Q: What is the starting design, and how does it sit?

A: It is a nanobody against structural protein P5 from a Bacteroidaceae bacterium, possibly a single domain of it.

Target: MNYEFKQPLGIRNNNPLNIRRSKTLWKGESPLPAPRGECFCKFSSMEWGLRAAFCLLRTYANKYRLCCVRDIINRWAPPTENDTASYIRHVCQLTGFGGNQRLTEKDWPRLVKAMARMECGVDIDDETIAKAFLLYRKTP

Starting nanobody: QVQLVETGGGLVQPGGSLRLSCTASGFSIEVFDMTWYRQAPGKQRELVAVISDDGSSTNYTDSVRGRFTISRDNTKNMVYLQMNSLKPEDTAVYYCNVYGLDSWGQGTQVTVSS

Predicted structure:
């Protein structure tokens, strides 16, 4: 039995939105094999993990036309694996966005902060969010 | 730490002018839209003005349009609000804010009274 308090897995992995591993490594992603039973990316810093989240949101918007909280979360945390309706409701409460409100890149810092709270139970500080968004904007 | 420090408030007569400054530290404002809000006693905080990250676009709430001008200097990490033709209803604490972040400073008091 483990009585130690551990940081959530997403925080320990610098991957607060729990992005899953794929054949291609993200910039800033560790190439080391995942521990047994884990399927999530590990990043060298929180800023790189959050940048990857902004890049995924860009793919959602540009490739799949997913631009509102409802549509983004339905793909990010599909109902086959999650209580997606509750996730959407809480993100809307945390951000003040309507579920069908069209979001742009300017809204993503607030969105990602709320999603990280849902994924990891932690409020990522605004300095970290701001640094990650700058990194996203400056790194193609 | 994200910090926003507002200065330039004060007591002014109706028809007067003030220039508010906002100094940001702990992050770069260059990729964020920047905003001014105000809060009068007993009222909710309201959006006053917004400026795009590169400064190319601005917008204002109707009650200040034509009287207030928002501007920014990304090299100094600063945002400004020039307030002309001030009216008693402009009396409030003025806050700058980074669109999409929740951090707020103490604000700067603007009082317009004869």
């Amino acid at each position: 039995m483990n009585y130690e308090f551990k940081q959530p897995l997403g925080i320990r992995n610098n991957n607060p939105l729990n992005i899953r591993r794929s054949k291609t490594l993200w910039k800033g992603e560790s190439p080391l094999p995942a521990p047994r039973g884990e399927c999530f990316c590990k990043f060298s810093s929180m800023e790189w993990g959050l940048r990857a989240a902004f890049c995924l949101l860009r793919t959602y918007a540009n490739k799949y036309r997913l631009c509102c909280v409802r549509d983004i979360i339905n793909r990010w945390a599909p109902p086959t694996e999650n209580d997606t309706a509750s996730y959407i409701r809480h993100v809307c409460q945390l951000t003040g966005f309507g579920g069908n409100q069209r979001l742009t890149e300017k809204d993503w810092p607030r969105l990602v902060k709320a999603m990280a709270r849902m994924e990891c139970g932690v409020d990522i500080d605004d300095e970290t969010i701001a640094k990650a968004f700058l990194l996203y904007r400056k790194t193609p | 730490q994200v910090q926003l420090v507002e200065t330039g408030g004060g007591l002014v007569q109706p028809g007067g002018s003030l220039r508010l400054s906002c100094t940001a530290s702990g992050f770069s404002i260059e990729v964020f839209d920047m905003t001014w809000y105000r809060q009068a006693p007993g009222k909710q905080r309201e959006l006053v003005a917004v400026i795009s990250d590169d400064g190319s676009s601005t917008n204002y709430t109707d009650s200040v349009r034509g009287r207030f001008t928002i501007s920014r200097d990304n090299t100094k990490n600063m945002v400004y609000l020039q307030m002309n033709s001030l009216k008693p209803e402009d009396t409030a604490v003025y806050y700058c804010n980074v669109y999409g972040l929740d951090s707020w400073g103490q604000g700067t008091q603007v009082t317009v009274s004869s």

Every structure and binding outcome here is a computational prediction, not a measurement. Numbering runs sequentially along each chain. The nanobody's CDR1 lies against the target's Ala130, Phe133 and Leu134, while CDR3 reaches Asp107, Arg110 and Asp126. Acidic side chains from all three loops pair with target lysines and arginines. This design is the first baseline.

Q: Take tryptophan in place of Val31, tyrosine in place of Asp33 and valine in place of Gly100. Val31 rests on the target's Phe133, Leu134 and Arg137, Asp33 pairs with Lys106, and Gly100 makes a backbone hydrogen bond with Arg110. Is this mutant tighter or looser?

A: Far looser, by prediction, with no reliable placement. Crowding at 31 or the lost salt bridge could be responsible. The baseline stays.

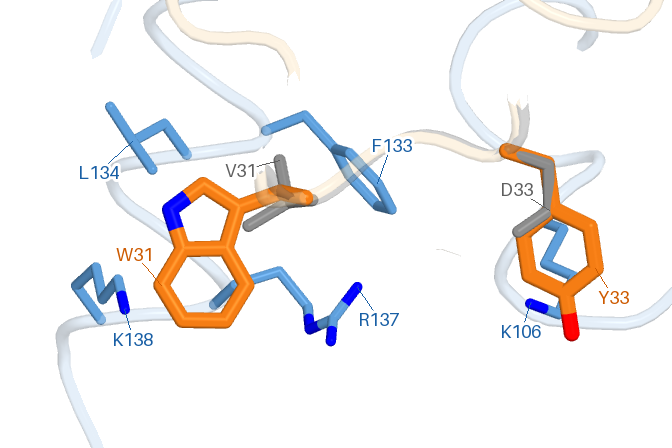
Tryptophan 31 and tyrosine 33 overlaid on the baseline pose near target Lys106, Phe133 and Arg137, with old side chains gray, new ones orange and target residues blue. These views use one predicted model apiece and draw its polar contacts as dashes; only those that persist from model to model count as bonds in the text.

Q: Consider glycine in place of Asp33, leucine in place of Asp53 and arginine in place of Leu101. The aspartates pair with the target's Lys106 and Arg137, and Leu101 touches Asp126 and Ile129. How does binding compare?

A: It is predicted to be much worse, and the pose is uncertain. Trading acids for a positive charge probably suits this basic surface poorly.

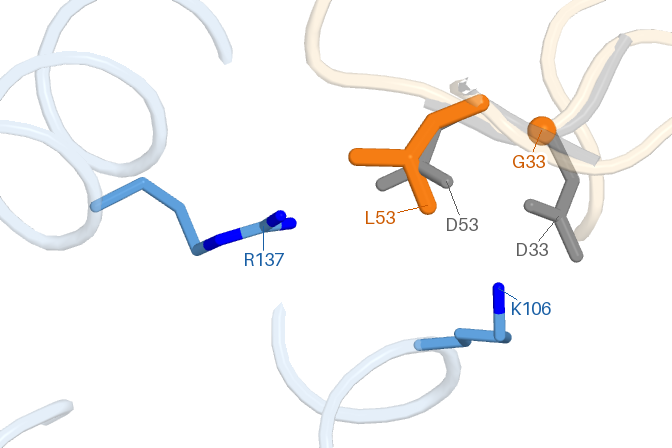
Leucine 53 and glycine 33 overlaid on the baseline pose, with target Lys106 and Arg137.

Q: What about tryptophan in place of Ser28, aspartate in place of Glu30 and arginine in place of Tyr99? Ser28 grazes the target's Leu134, Glu30 meets Leu134 and Lys138, and Tyr99 lies against Lys106 and hydrogen-bonds to Asp107. Help or harm?

A: Severe harm is expected, and no dependable pose emerges. The shorter acid may miss Lys138, or the target's Lys106 may repel the arginine.

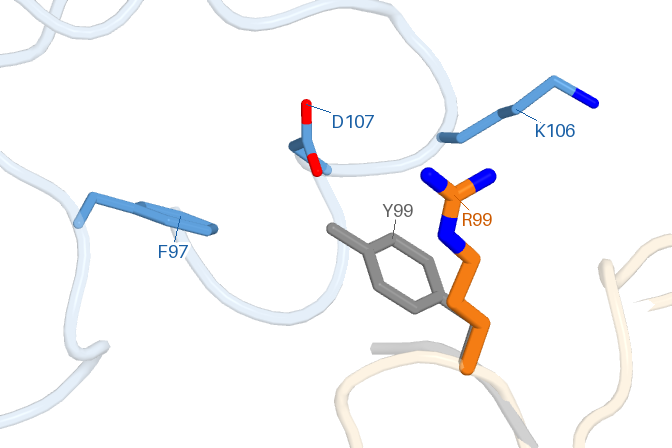
Arginine 99 overlaid on the baseline pose, with target Phe97, Lys106 and Asp107.

Q: Take aspartate in place of Tyr99, phenylalanine in place of Gly100 and serine in place of Asp102, which pairs with the target's Arg110 and Lys113. Could these give a tighter hold?

A: Yes, the predicted hold is tighter, and this mutant becomes the baseline. Asp99 now forms a salt bridge with the target's Arg110. Phe100 nestles against Pro109, Asp126, Ile129 and Ala130, its backbone bonding to Lys113, and Ser102 hydrogen-bonds to Lys113 and Asp126. The binder's Gln1, Phe32 and Leu101 lose contact with Glu127, Pro109 and Ile129, respectively. The ring plausibly covers a nonpolar patch that glycine could not, though no single mutation can be credited.

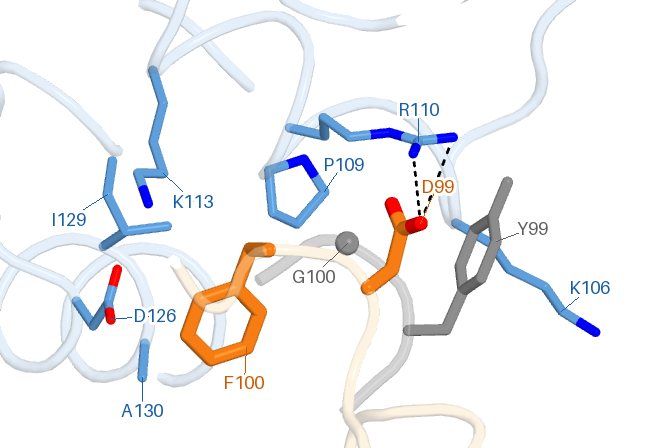
Phenylalanine 100 and aspartate 99 with target Pro109, Arg110, Lys113 and Ile129.

Q: Now glutamate in place of Ser28, proline in place of Phe32 and tyrosine in place of Phe100. Phe32 leans on the target's Ala130 and Phe133. Tighter or looser than the new baseline?

A: Much looser in the modelling, with no trustworthy pose. Proline removes an aromatic contact and may distort CDR1, while tyrosine's hydroxyl may fit badly in a largely nonpolar spot.

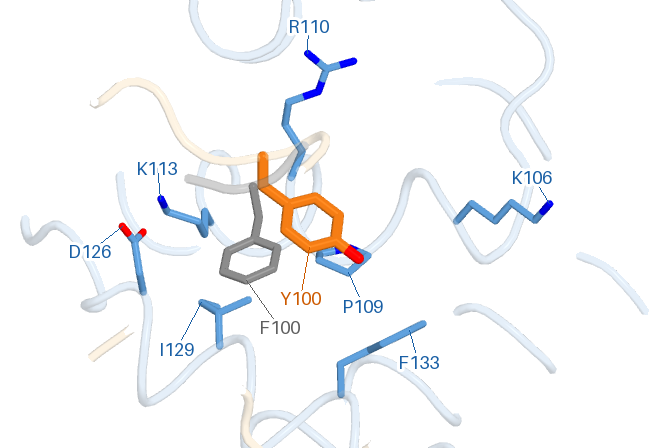
Tyrosine 100 overlaid on the baseline pose, with target Pro109, Ile129 and Phe133.

Q: How does binding compare with proline in place of Val31, valine in place of Ser52 and asparagine in place of Ser102? Ser52 has no stable target contact.

A: It is computed to be far worse. Pro31 keeps valine's contacts and Val52 brushes the target's Lys106. Asn102, however, only grazes Lys113, and the binder's Phe100 leaves Ile129. Losing serine's hydrogen bonds may unsettle CDR3.

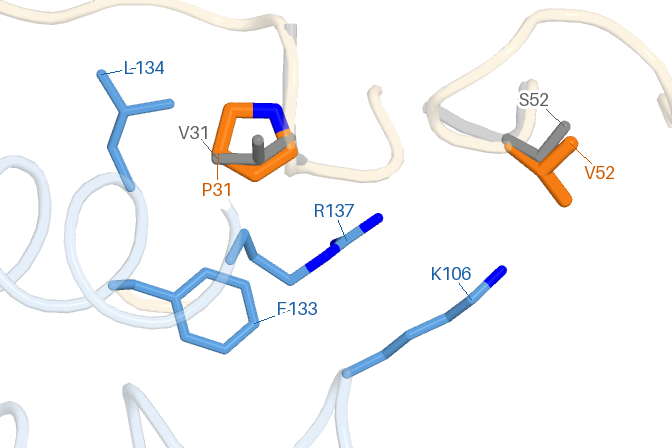
Proline 31 and valine 52 with target Lys106, Phe133, Leu134 and Arg137.

Q: Consider glutamate in place of Gly26, tyrosine in place of Asp33 and histidine in place of Asp99. Gly26 skims the target's Glu127, and the aspartates pair with Lys106 and Arg110. Does this help or harm?

A: It harms predicted binding greatly, leaving the placement unclear. Neither new ring can supply the lost negative charge, which is a likely cause.

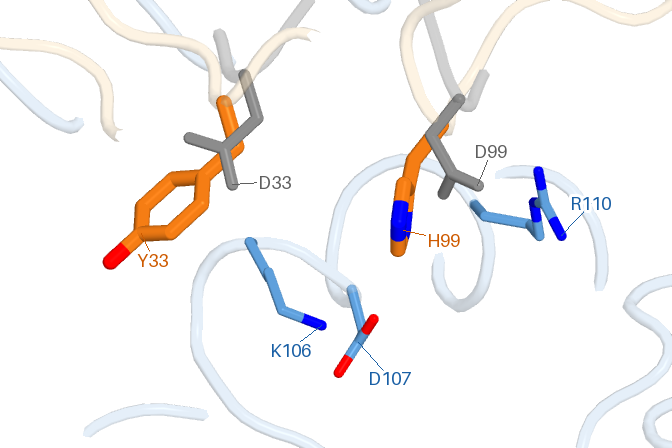
Histidine 99 and tyrosine 33 with target Lys106, Asp107 and Arg110.

Q: Could valine in place of Asp33, glycine in place of Asp99 and alanine in place of Ser102, which bonds to the target's Lys113 and Asp126, tighten the hold?

A: No, a far looser hold is expected. Val33 still touches the target's Lys106 and Gly99 bonds to Arg110 through its backbone, but their salt bridges are gone. Ala102 makes no lasting contact, and Phe100 again leaves the target's Ile129. Touching these basic residues seems a poor substitute for pairing with their charges.

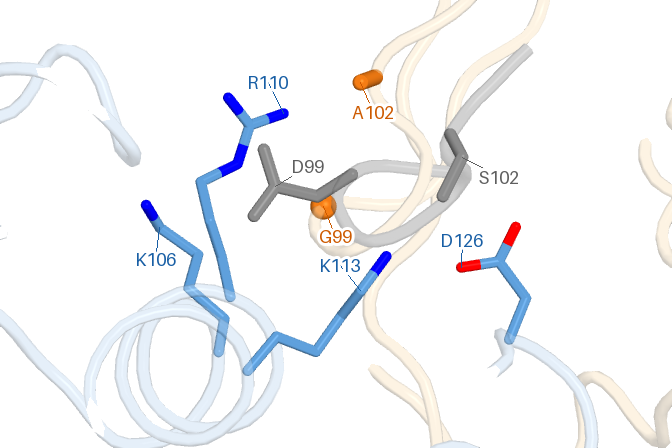
Glycine 99 and alanine 102 with target Arg110, Lys113 and Asp126.

Q: Take lysine in place of Gly26, alanine in place of Ser52 and methionine in place of Leu101, which now rests only on the target's Asp126. Tighter or looser?

A: Tighter, by prediction, and this mutant becomes the baseline. Lys26 only skims the target's Glu127, Ala52 has no steady partner, and Met101 lightly brushes Lys113 and Asp126. These contacts do not explain the gain.

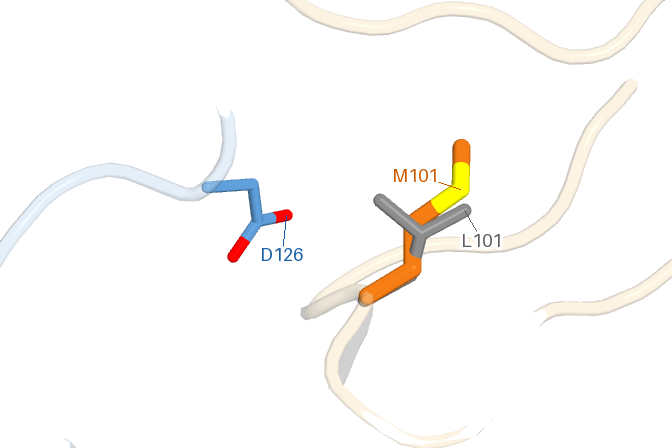
Methionine 101 beside target Asp126.

Q: How does binding compare with isoleucine in place of Ser28, aspartate in place of Val31 and glutamate in place of Ser102? The old residues meet the target around Leu134 and, for Ser102, at Lys113 and Asp126.

A: It is modelled as much worse, without a settled pose. Asp31 would press a charge against the target's Phe133 and Leu134, and Glu102 may be too long for serine's site.

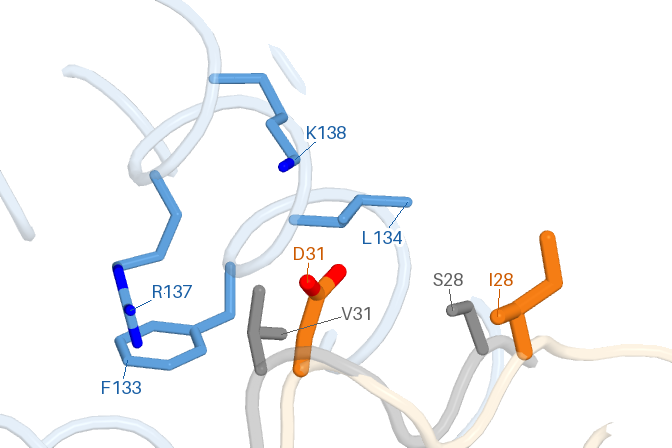
Aspartate 31 and isoleucine 28 overlaid on the baseline pose, with target Phe133, Leu134 and Arg137.

Q: What about aspartate in place of Phe27, asparagine in place of Phe32 and glycine in place of Asp33? Both rings touch the target's Ala130, and Asp33 pairs with Lys106. Help or harm?

A: Heavy harm is predicted, with no convincing placement. CDR1 probably loses much of its nonpolar surface along with a salt bridge.

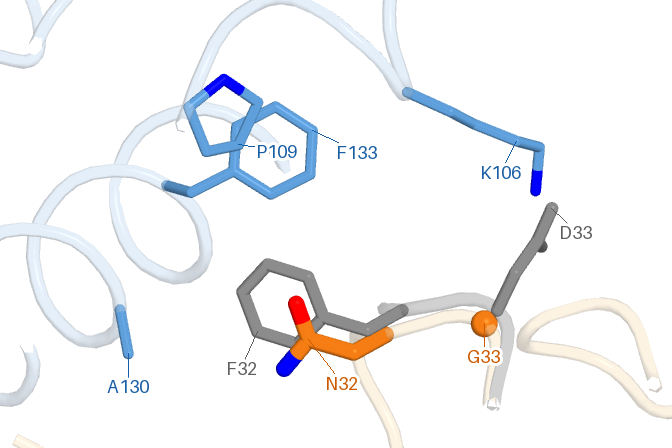
Asparagine 32 and glycine 33 overlaid on the baseline pose, with target Lys106, Ala130 and Phe133.

Q: Could glycine in place of Ser28, tyrosine in place of Phe32 and glutamate in place of Ser102 hold tighter? The old residues touch the target's Leu134, Phe133 and Asp126, respectively.

A: No, the computed hold is far looser and the pose doubtful. Tyrosine may bury a hydroxyl, or the target's Asp126 may repel the glutamate, which reaches further than the starting aspartate.

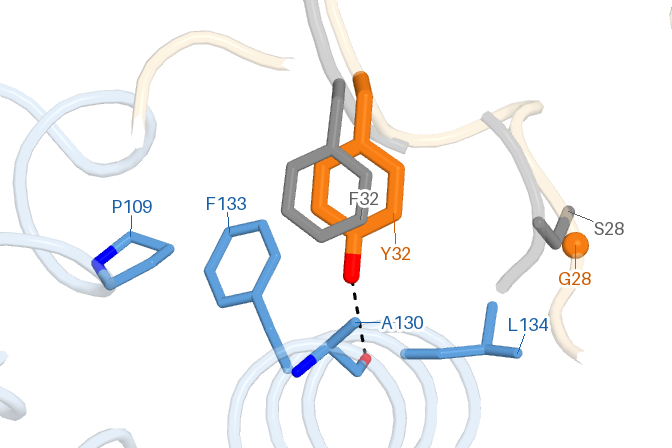
Tyrosine 32 and glycine 28 with target Pro109, Ala130, Phe133 and Leu134.

Q: Consider tyrosine in place of Phe27, tryptophan in place of Asp33 and tyrosine in place of Asp53. Phe27 touches the target's Ala130, Asp33 pairs with Lys106, and Asp53 now bridges Lys106 and Arg137. Tighter or looser?

A: Far looser in prediction, with no credible pose. Bulky neutral rings would leave those target charges without their acidic partners.

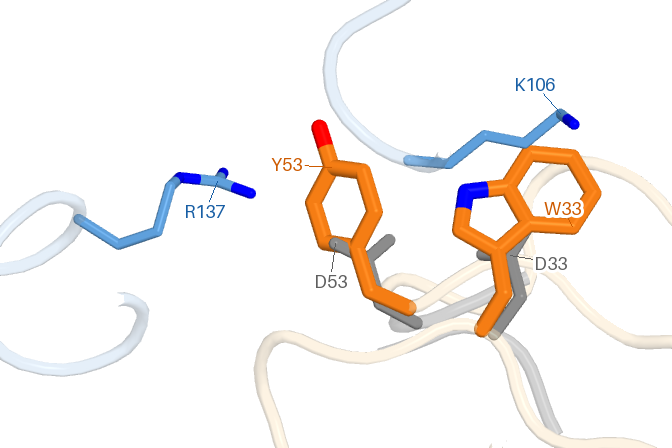
Tyrosine 53 and tryptophan 33 with target Lys106 and Arg137.

Q: How does binding compare with proline in place of Asp53, tyrosine in place of Phe100 and phenylalanine in place of Ser103? Phe100 sits by the target's Pro109 and Ile129, while Ser103 no longer has a steady contact.

A: It is expected to be much worse, and the placement is unresolved. Losing Asp53's salt bridges or adding a hydroxyl at 100 could each contribute.

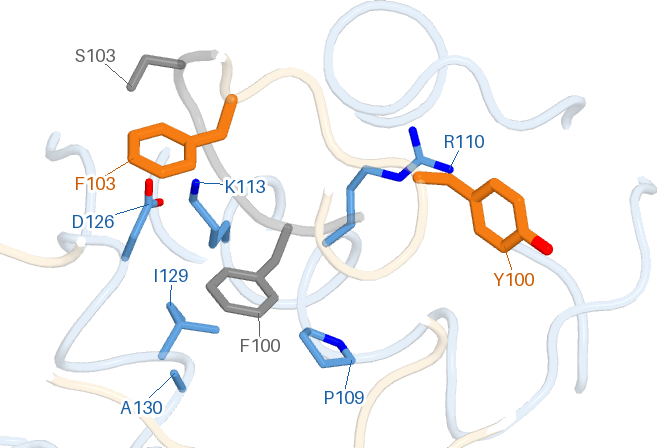
Tyrosine 100 and phenylalanine 103 overlaid on the baseline pose, with target Pro109, Asp126 and Ile129.

Q: Take valine in place of Phe27, tyrosine in place of Phe100 and threonine in place of Met101. Phe27 touches the target's Ala130, and Met101 brushes Lys113 and Asp126. Help or harm?

A: Great harm, by prediction, with no reliable pose. Every mutant carrying Tyr100 fares badly, which casts suspicion on the hydroxyl, although it never appears alone.

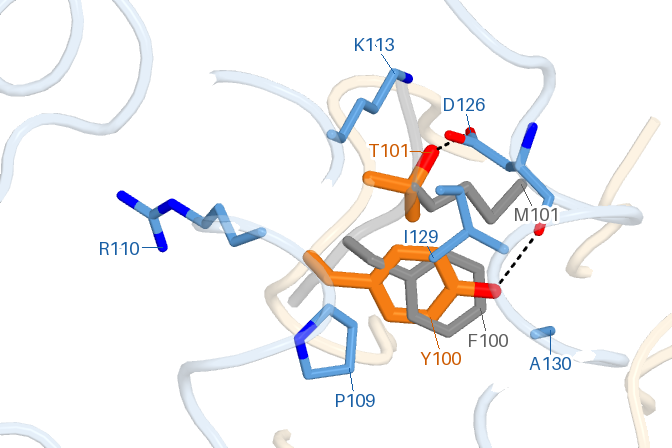
Tyrosine 100 and threonine 101 with target Pro109, Ile129 and Ala130.

Q: Which design is best overall?

A: The one carrying Lys26, Ala52, Asp99, Phe100, Met101 and Ser102. It is predicted to bind far better than the start, with moderate confidence in its interface.

Final nanobody: QVQLVETGGGLVQPGGSLRLSCTASKFSIEVFDMTWYRQAPGKQRELVAVIADDGSSTNYTDSVRGRFTISRDNTKNMVYLQMNSLKPEDTAVYYCNVDFMSSWGQGTQVTVSS

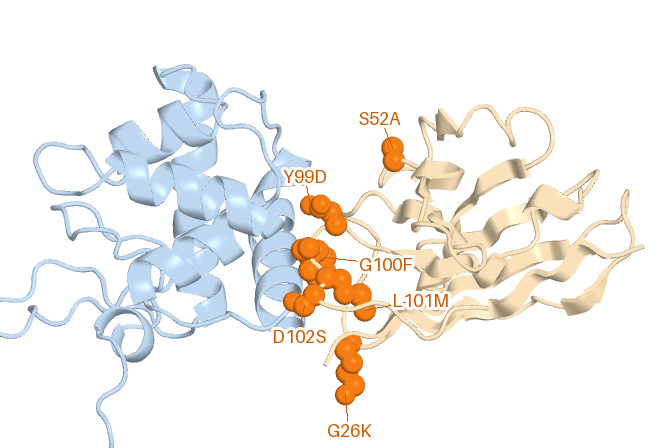
The final complex, with the target pale blue, the binder pale orange and side chains that differ from the start as orange spheres.

Q: What does this target want from a binder?

A: The predictions favor nonpolar side chains on its helical face: the binder's Phe27, Val31 and Phe32 over the target's Ala130, Phe133 and Leu134, and Phe100 against Pro109 and Ile129. Around them they favor acids, with Glu30 for the target's Lys138, Asp33 for Lys106, Asp53 for Lys106 and Arg137, and Asp99 for Arg110, despite the like charge of nearby Asp107. A small hydrogen-bonding serine at 102 suits the target's Lys113 and Asp126.

They argue against removing those acids, putting charge or bulk at 31, replacing the phenylalanines even with tyrosine, and lengthening or stripping the serine at 102. Because the mutations come in groups, each single-position preference remains an inference.